Antibody mutations against Nocardioides IscA, trial by trial

Target, the Fe-S cluster assembly iron-binding protein IscA from Nocardioides: MLALTDNATEIVNKLTEEVPGISALRIATEPDGESLSVSPAEAAAPDDVVLEQDGATIYVDQPASEFLSDKILDGGVDEEGNIQFALGQQA
Starting antibody, heavy chain (HC) and light chain (LC) variable domains, each numbered sequentially as shown: VH: EVQLVESGGGLVQPGGSLRLSCAASGFDFDLFVISWVRQAPGKGLEWVASIAPIGSSTDYADSVKGRFTISADTSKNTAYLQMNSLRAEDTAVYYCARFNKLFGMFYLWGQGTLVTVSS VL: DIQMTQSPSSLSASVGDRVTITCRASQDYGTPVAWYQQKPGKAPKLLIYSNTVLFSGVPSRFSGSGSGTDFTLTISSLQPEDFATYYCQQYYGNTVTFGQGTKVEIK

Here is the predicted structure of the unmutated complex.
Amino acid sequence: MLALTDNATEIVNKLTEEVPGISALRIATEPDGESLSVSPAEAAAPDDVVLEQDGATIYVDQPASEFLSDKILDGGVDEEGNIQFALGQQA
Amino acid sequence: EVQLVESGGGLVQPGGSLRLSCAASGFDFDLFVISWVRQAPGKGLEWVASIAPIGSSTDYADSVKGRFTISADTSKNTAYLQMNSLRAEDTAVYYCARFNKLFGMFYLWGQGTLVTVSS
Amino acid sequence: DIQMTQSPSSLSASVGDRVTITCRASQDYGTPVAWYQQKPGKAPKLLIYSNTVLFSGVPSRFSGSGSGTDFTLTISSLQPEDFATYYCQQYYGNTVTFGQGTKVEIK
């Protein structure tokens, strides 16, 4: 199952706390089937996998959940204020 | 509770200077972007400048580059807009607003402060 | 440079009307559009972001659509509190651009 770093949980929690109406981030496959997208969410879609870790909530569509099953999500805010996420391998 | 409050607007002559303040409360000031957006009387919205406090990274509209400086004091949760070499076309209500770069939108706005540049 | 052109510049409508406002980007920047409502003497208020997502507390009669260069804000049944000026906005390359605005007036 996808895991989050402490940095990723922090940025998801801060984003959902500060921006009204966003309770989670959603990770989904793009129409090309090869890439992933991150979007705001208030609720899971019917077939989403729900990941909760240290107060952070992530919804993941089924194809993405299979791809991400051995991954760890890292994240943060860079020096220009961009919110960035990156994938790594779980140990 | 969660708010942005602008101050420092007023009447100034062309060529003069003015500094605006944007006091933030109720949120983590450093995390996201603070911007200034202005609106001339009877006109539309115009983005002026942005600062990302975490890295002190700044961006400016071409119309104000070299004349305006945005800055932040994270210990005071306050952003500033230093306006120099003011011109009549700088007359506007200046809004401070909180910008989220992930979704590309302003989700929190101050009430605005009026700057009038008149001879 | 992003340029955003709204149409119409103004319109008159009655309560209950369906209102459509369009916003056209000068090219496909690949970034989403946000929509704002502004009433006289007040700060703008976010309505829609990521092209289609309703901001917290915005009535469901508001909707957004579009992609590429053409984006639309729709009010399905206009209410008295909806008479205002509406702006689209796009963000690209660390710069923010607003459309010129569309004023919705009571008929």
All structures and binding outcomes below were computed by a model; none was measured in a laboratory.

1. The first trial combined three mutations: HC S57K, HC L102G and LC Y49E. In the template, HC S57 sat in CDR-H2 against the target's E80, HC L102 in CDR-H3 packed on the target's I83, and LC Y49, a framework residue, lay against the target's P40. The triple mutant ranked far worse in the prediction, so the template stayed as it was. The model gave no trustworthy pose, so its new contacts can't be read. Glycine has no side chain to cover I83, which may have contributed, but the three effects can't be separated.

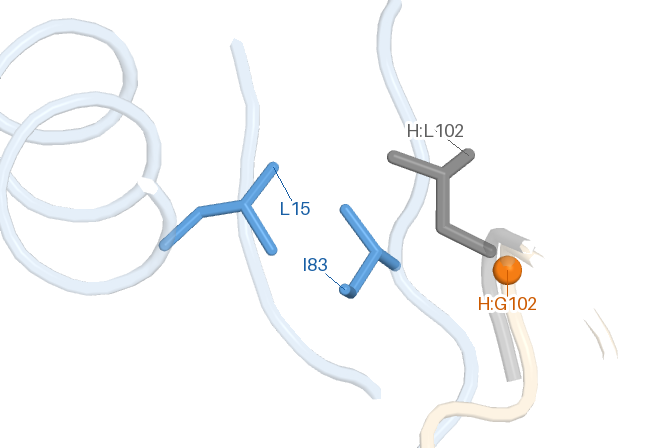
HC L102G near the target's L15 and I83, with the variant laid onto the earlier design's pose; old side chain gray, new one orange, target residues blue. The close-ups each come from a single predicted structure, whose polar contacts are dashed; some don't hold up in repeat predictions, and the text doesn't count them.

2. Next came HC A52P, HC S56K and LC Y49F, again on the starting design. HC A52 in CDR-H2 touched the target's E80, HC S56 in the same loop only grazed the target's E79, and LC Y49 packed on the target's P40. Predicted binding was greatly reduced, and the template was kept. Once more there was no reliable pose to explain the result. Proline restricts the backbone, so A52P may have disturbed the loop, though nothing here isolates it.

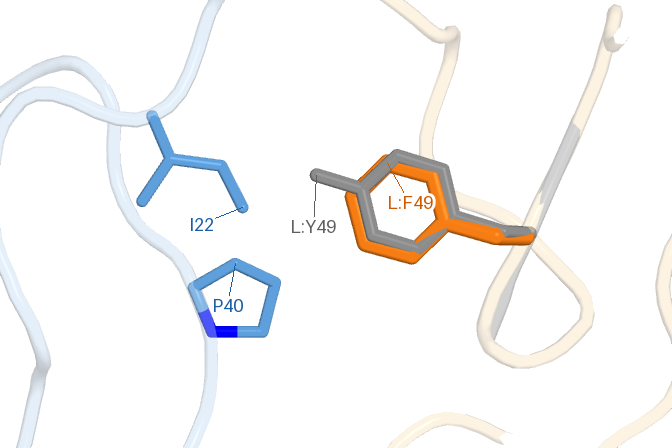
LC Y49F near the target's I22 and P40, with the variant laid onto the earlier design's pose.

3. This trial joined HC F29L and HC V33P in CDR-H1 with HC Y107F in CDR-H3. F29 had no steady contact with the target, V33 made slight contact with the target's E80 and G81, and Y107 hydrogen-bonded to the target's E18 while packing on E18 and V19. The trio came out far ahead in the prediction, and all three mutations went into the new template. F107 kept its packing on V19 but lost the hydrogen bond, while L29 and P33 touched nothing steadily. Nearby, HC L31 gained contact with the target's I83 and HC F32 with V19. A resettled CDR-H1 is a plausible reason, but no single mutation can be credited.

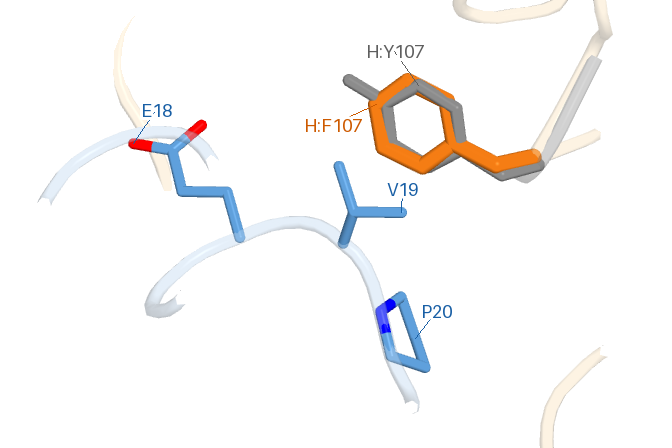
HC Y107F beside the target's E18, V19 and P20.

4. HC L31I was tried alone. L31, in CDR-H1, packed on the target's K14, V77 and I83. The mutation was predicted to be beneficial, and I31 joined the template. Isoleucine kept K14 and V77 but lost I83, while neighboring HC F32 gained contact with K14. Leucine and isoleucine are equally greasy and the same size, so the contacts don't clearly explain the gain; the branched shape may simply fit better.

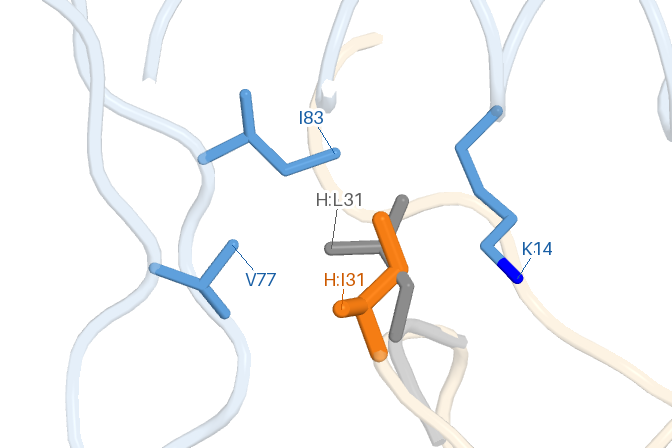
HC L31I beside the target's K14, V77 and I83.

5. Two CDR-H3 mutations followed: HC N100L and HC G104P. N100 only brushed the target's L15 and V19, and G104 had no steady contact. The pair ranked better, and both were carried forward. L100 now packed firmly on L15 and V19, and HC F103 added the target's V38, although HC K101 lost its packing on G81. A greasy side chain probably suits that apolar pair better than polar asparagine does. P104 still touched nothing, so its share is unknown.

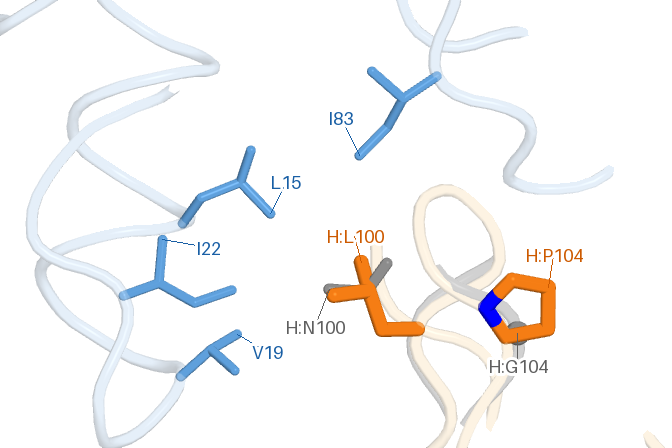
HC N100L and HC G104P near the target's L15, V19, I22 and I83.

6. HC P33Y, HC F103I and LC V53Y were then tested together. P33 made no steady contact, F103 in CDR-H3 packed on the target's I22, L25, V38, S39 and P40, and V53 in CDR-L2 packed on P40. This combination came out far behind in the prediction and was dropped. Y33 did gain a hydrogen bond to the backbone of the target's E80 and packing on G81, but I103 kept only P40 and Y53 lost its contact. The smaller, non-aromatic isoleucine probably left much of F103's site uncovered, though the other two mutations may have contributed.

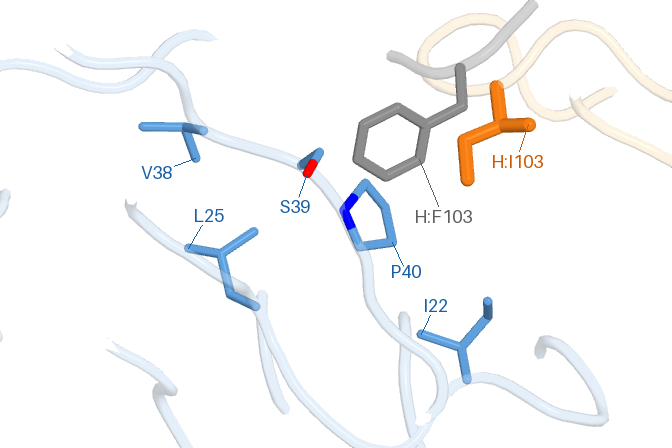
HC F103I among the target's I22, L25, V38, S39 and P40.

7. HC L100V was a single mutation at the leucine that packed on the target's L15 and V19. It was predicted to be deleterious, so L100 stayed. V100 only skimmed those two residues, and HC F32 lost its contact with V19. Valine is just as apolar but shorter, so lost reach is the likely reason.

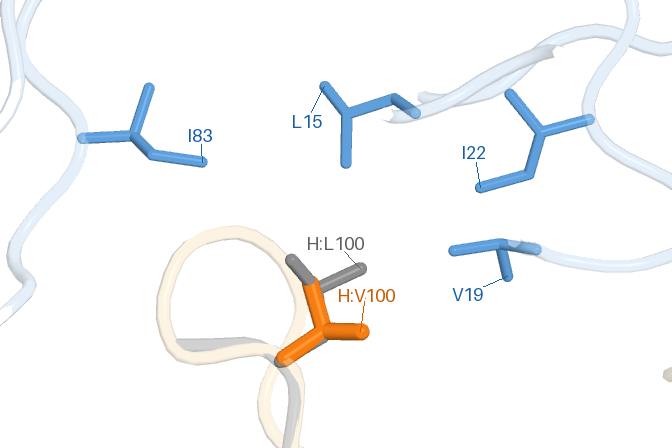
HC L100V near the target's L15, V19, I22 and I83.

8. HC S57P was paired with HC F107Y, which restored the original tyrosine. S57 packed on the target's E80 and F107 on V19. Predicted binding was reduced, and neither mutation was kept. Y107 regained its hydrogen bond to the target's E18 and P57 still touched E80, yet HC A52 lost E80 and HC L100 lost V19. The extra polar contact apparently didn't make up for the losses, but the two mutations can't be told apart.

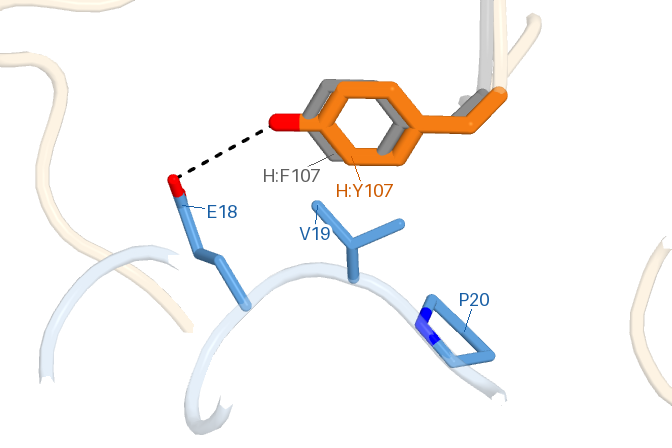
HC F107Y beside the target's E18, V19 and P20.

9. HC S56G and HC S57A trimmed two neighbors in CDR-H2. S56 lightly touched the target's E79, and S57 packed on E80. The prediction was essentially unchanged, and the template was left alone. Both contacts survived, which suggests that neither serine hydroxyl matters much here.

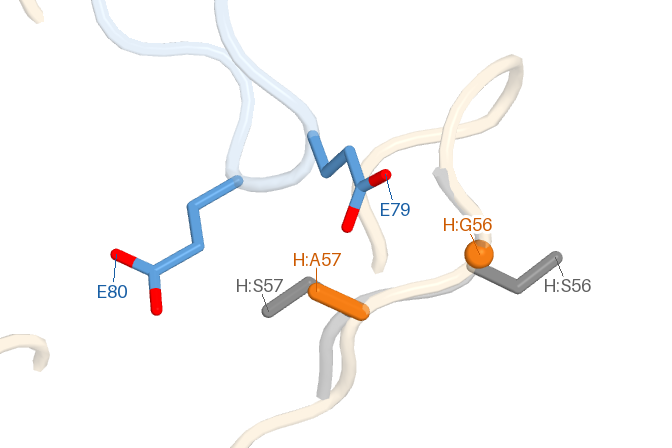
HC S57A and HC S56G near the target's E79 and E80.

10. HC F32H was combined with LC S56T. F32, in CDR-H1, packed on the target's K14, L15, E18 and V19, while LC S56, in CDR-L2, packed on P20. The double mutant ranked worse and was rejected. H32 made a hydrogen bond to E18 but lost the packing; T56 kept P20 and added G21. Histidine is smaller and more polar than phenylalanine, which probably cost more than the new bond returned.

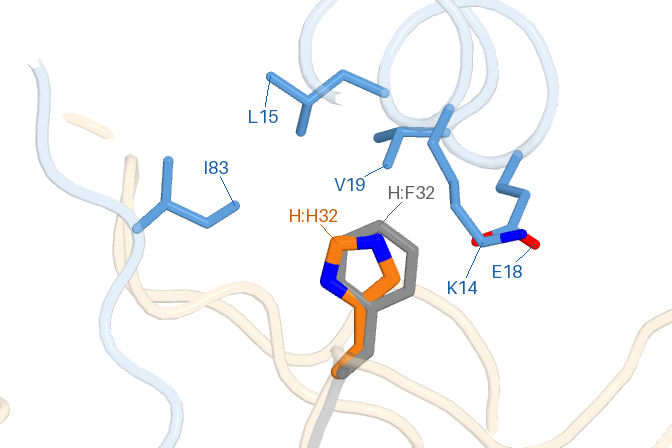
HC F32H among the target's K14, L15, E18, V19 and I83.

11. HC I31R was tried alone, replacing the isoleucine that packed on the target's K14 and V77. The result came out far behind in the prediction, and I31 remained. R31 sat close to K14, lost V77, and coincided with the loss of HC D30's salt bridge to K14. Placing one positive charge beside another is the likely problem.

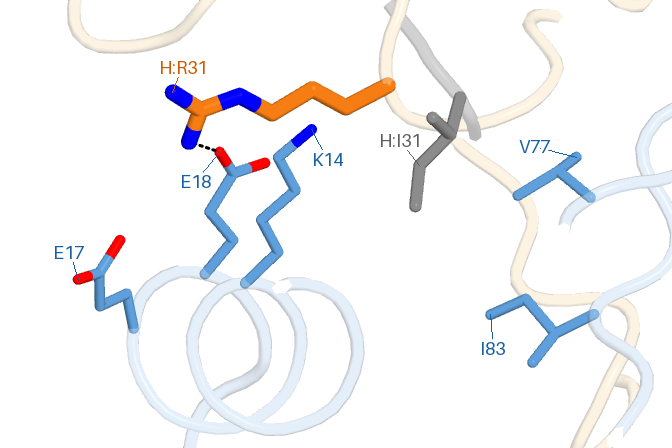
HC I31R near the target's K14, E17, E18, V77 and I83.

12. HC F27L, HC D30Q and LC Y49H came as a trio. F27 grazed the target's E18, D30 formed a salt bridge with K14 while lying near like-charged E18, and Y49 packed on P40. Predicted binding was strongly reduced, and the template stood. L27 and H49 kept their contacts, but Q30 had none that was steady, and LC V53 lost P40. Neutral glutamine can't replace the salt bridge, which is a likely factor but not an isolated one.

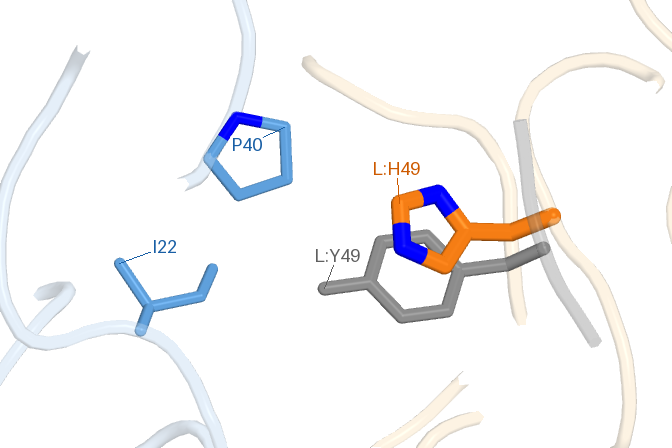
LC Y49H near the target's I22 and P40.

13. HC F32H returned, now with HC R98K in CDR-H3. F32 had the same four contacts as before, and R98 formed a salt bridge with the target's E18. This pair was predicted to be deleterious and was discarded. K98 preserved the salt bridge and H32 again hydrogen-bonded to E18, but the aromatic packing was gone and HC L100 lost V19. The loss of F32 is the likelier cause.

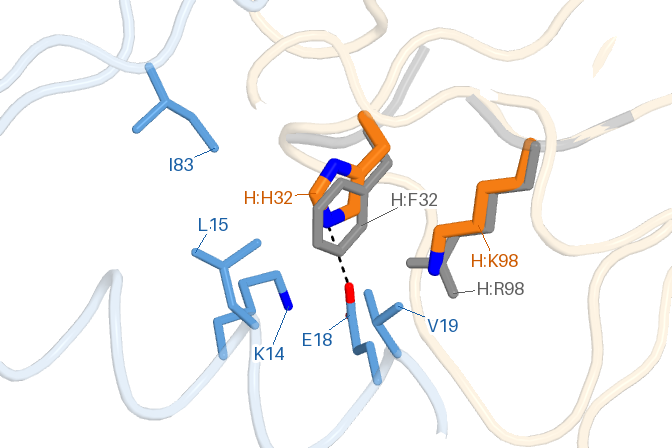
HC F32H and HC R98K near the target's K14, L15, E18, V19 and I83.

14. HC L100A shortened the leucine on the target's L15 and V19 even further. Alone, it ranked far worse, and L100 was retained. A100 made no steady contact, and HC F103 lost V38. Alanine is probably too small to fill the space.

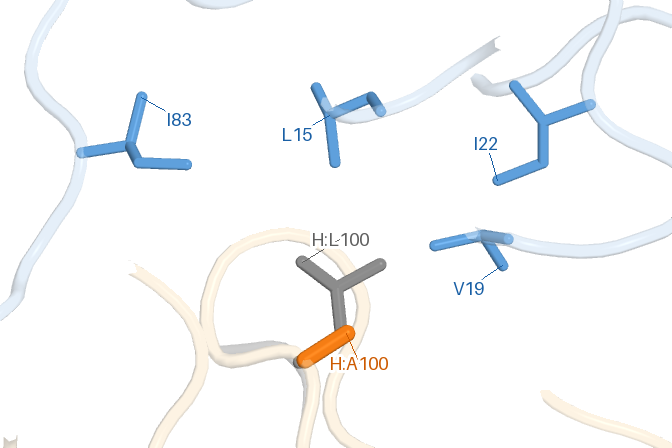
HC L100A near the target's L15, V19, I22 and I83.

15. The last trial joined HC F32E, HC P33R and HC L102M. F32 packed on the target's K14, L15, E18 and V19, P33 touched nothing steadily, and L102 packed on I83. Predicted binding was greatly reduced, and the template was unchanged. R33 hydrogen-bonded to the backbone of E80 and M102 reached I83 and F85, but E32 sat near like-charged E18, and HC K101 lost its bond to the E80 backbone. Repulsion at position 32 is a reasonable suspect, though the trio hides each share.

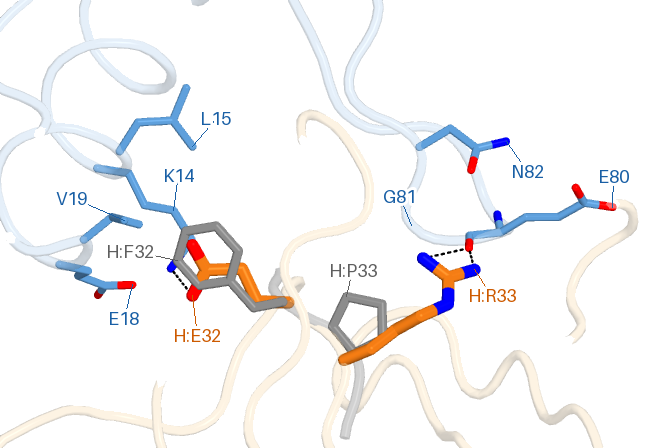
HC F32E and HC P33R near the target's K14, L15, E18, V19, E80, G81 and N82.

The best design overall was therefore the template from trial 5, carrying HC F29L, L31I, V33P, N100L, G104P and Y107F, and predicted to bind far better than the start: VH: EVQLVESGGGLVQPGGSLRLSCAASGFDLDIFPISWVRQAPGKGLEWVASIAPIGSSTDYADSVKGRFTISADTSKNTAYLQMNSLRAEDTAVYYCARFLKLFPMFFLWGQGTLVTVSS VL: DIQMTQSPSSLSASVGDRVTITCRASQDYGTPVAWYQQKPGKAPKLLIYSNTVLFSGVPSRFSGSGSGTDFTLTISSLQPEDFATYYCQQYYGNTVTFGQGTKVEIK

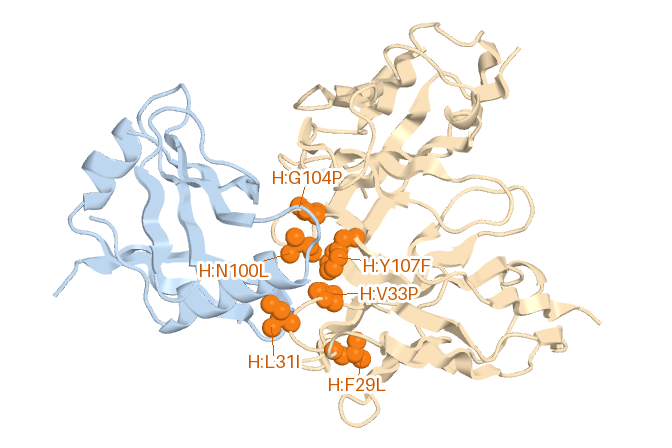
The whole final complex, target pale blue and binder pale orange, with side chains that differ from the start as orange spheres.

What the predictions favor for this target is a greasy center with charges placed around it. The clearest lesson is HC 100, which wants leucine against the target's L15 and V19: valine and alanine, each tested alone, fell progressively further behind. HC 31 wants an apolar side chain, with isoleucine ahead of leucine, and a positive charge beside K14 is best avoided. HC 32 appears to want phenylalanine, since histidine and glutamate both lost its packing, and HC 103 probably wants it too; those mutations always had company. HC D30 suits K14, and a positive residue at HC 98 suits E18. Phenylalanine at HC 107 looks preferable to tyrosine, and proline at HC 33 to tyrosine or arginine, but only from combined trials. LC Y49 is best left alone for now, as every set that changed it did far worse. HC 56 and 57 tolerate small side chains. Above all, a new hydrogen bond shouldn't be bought with lost apolar packing.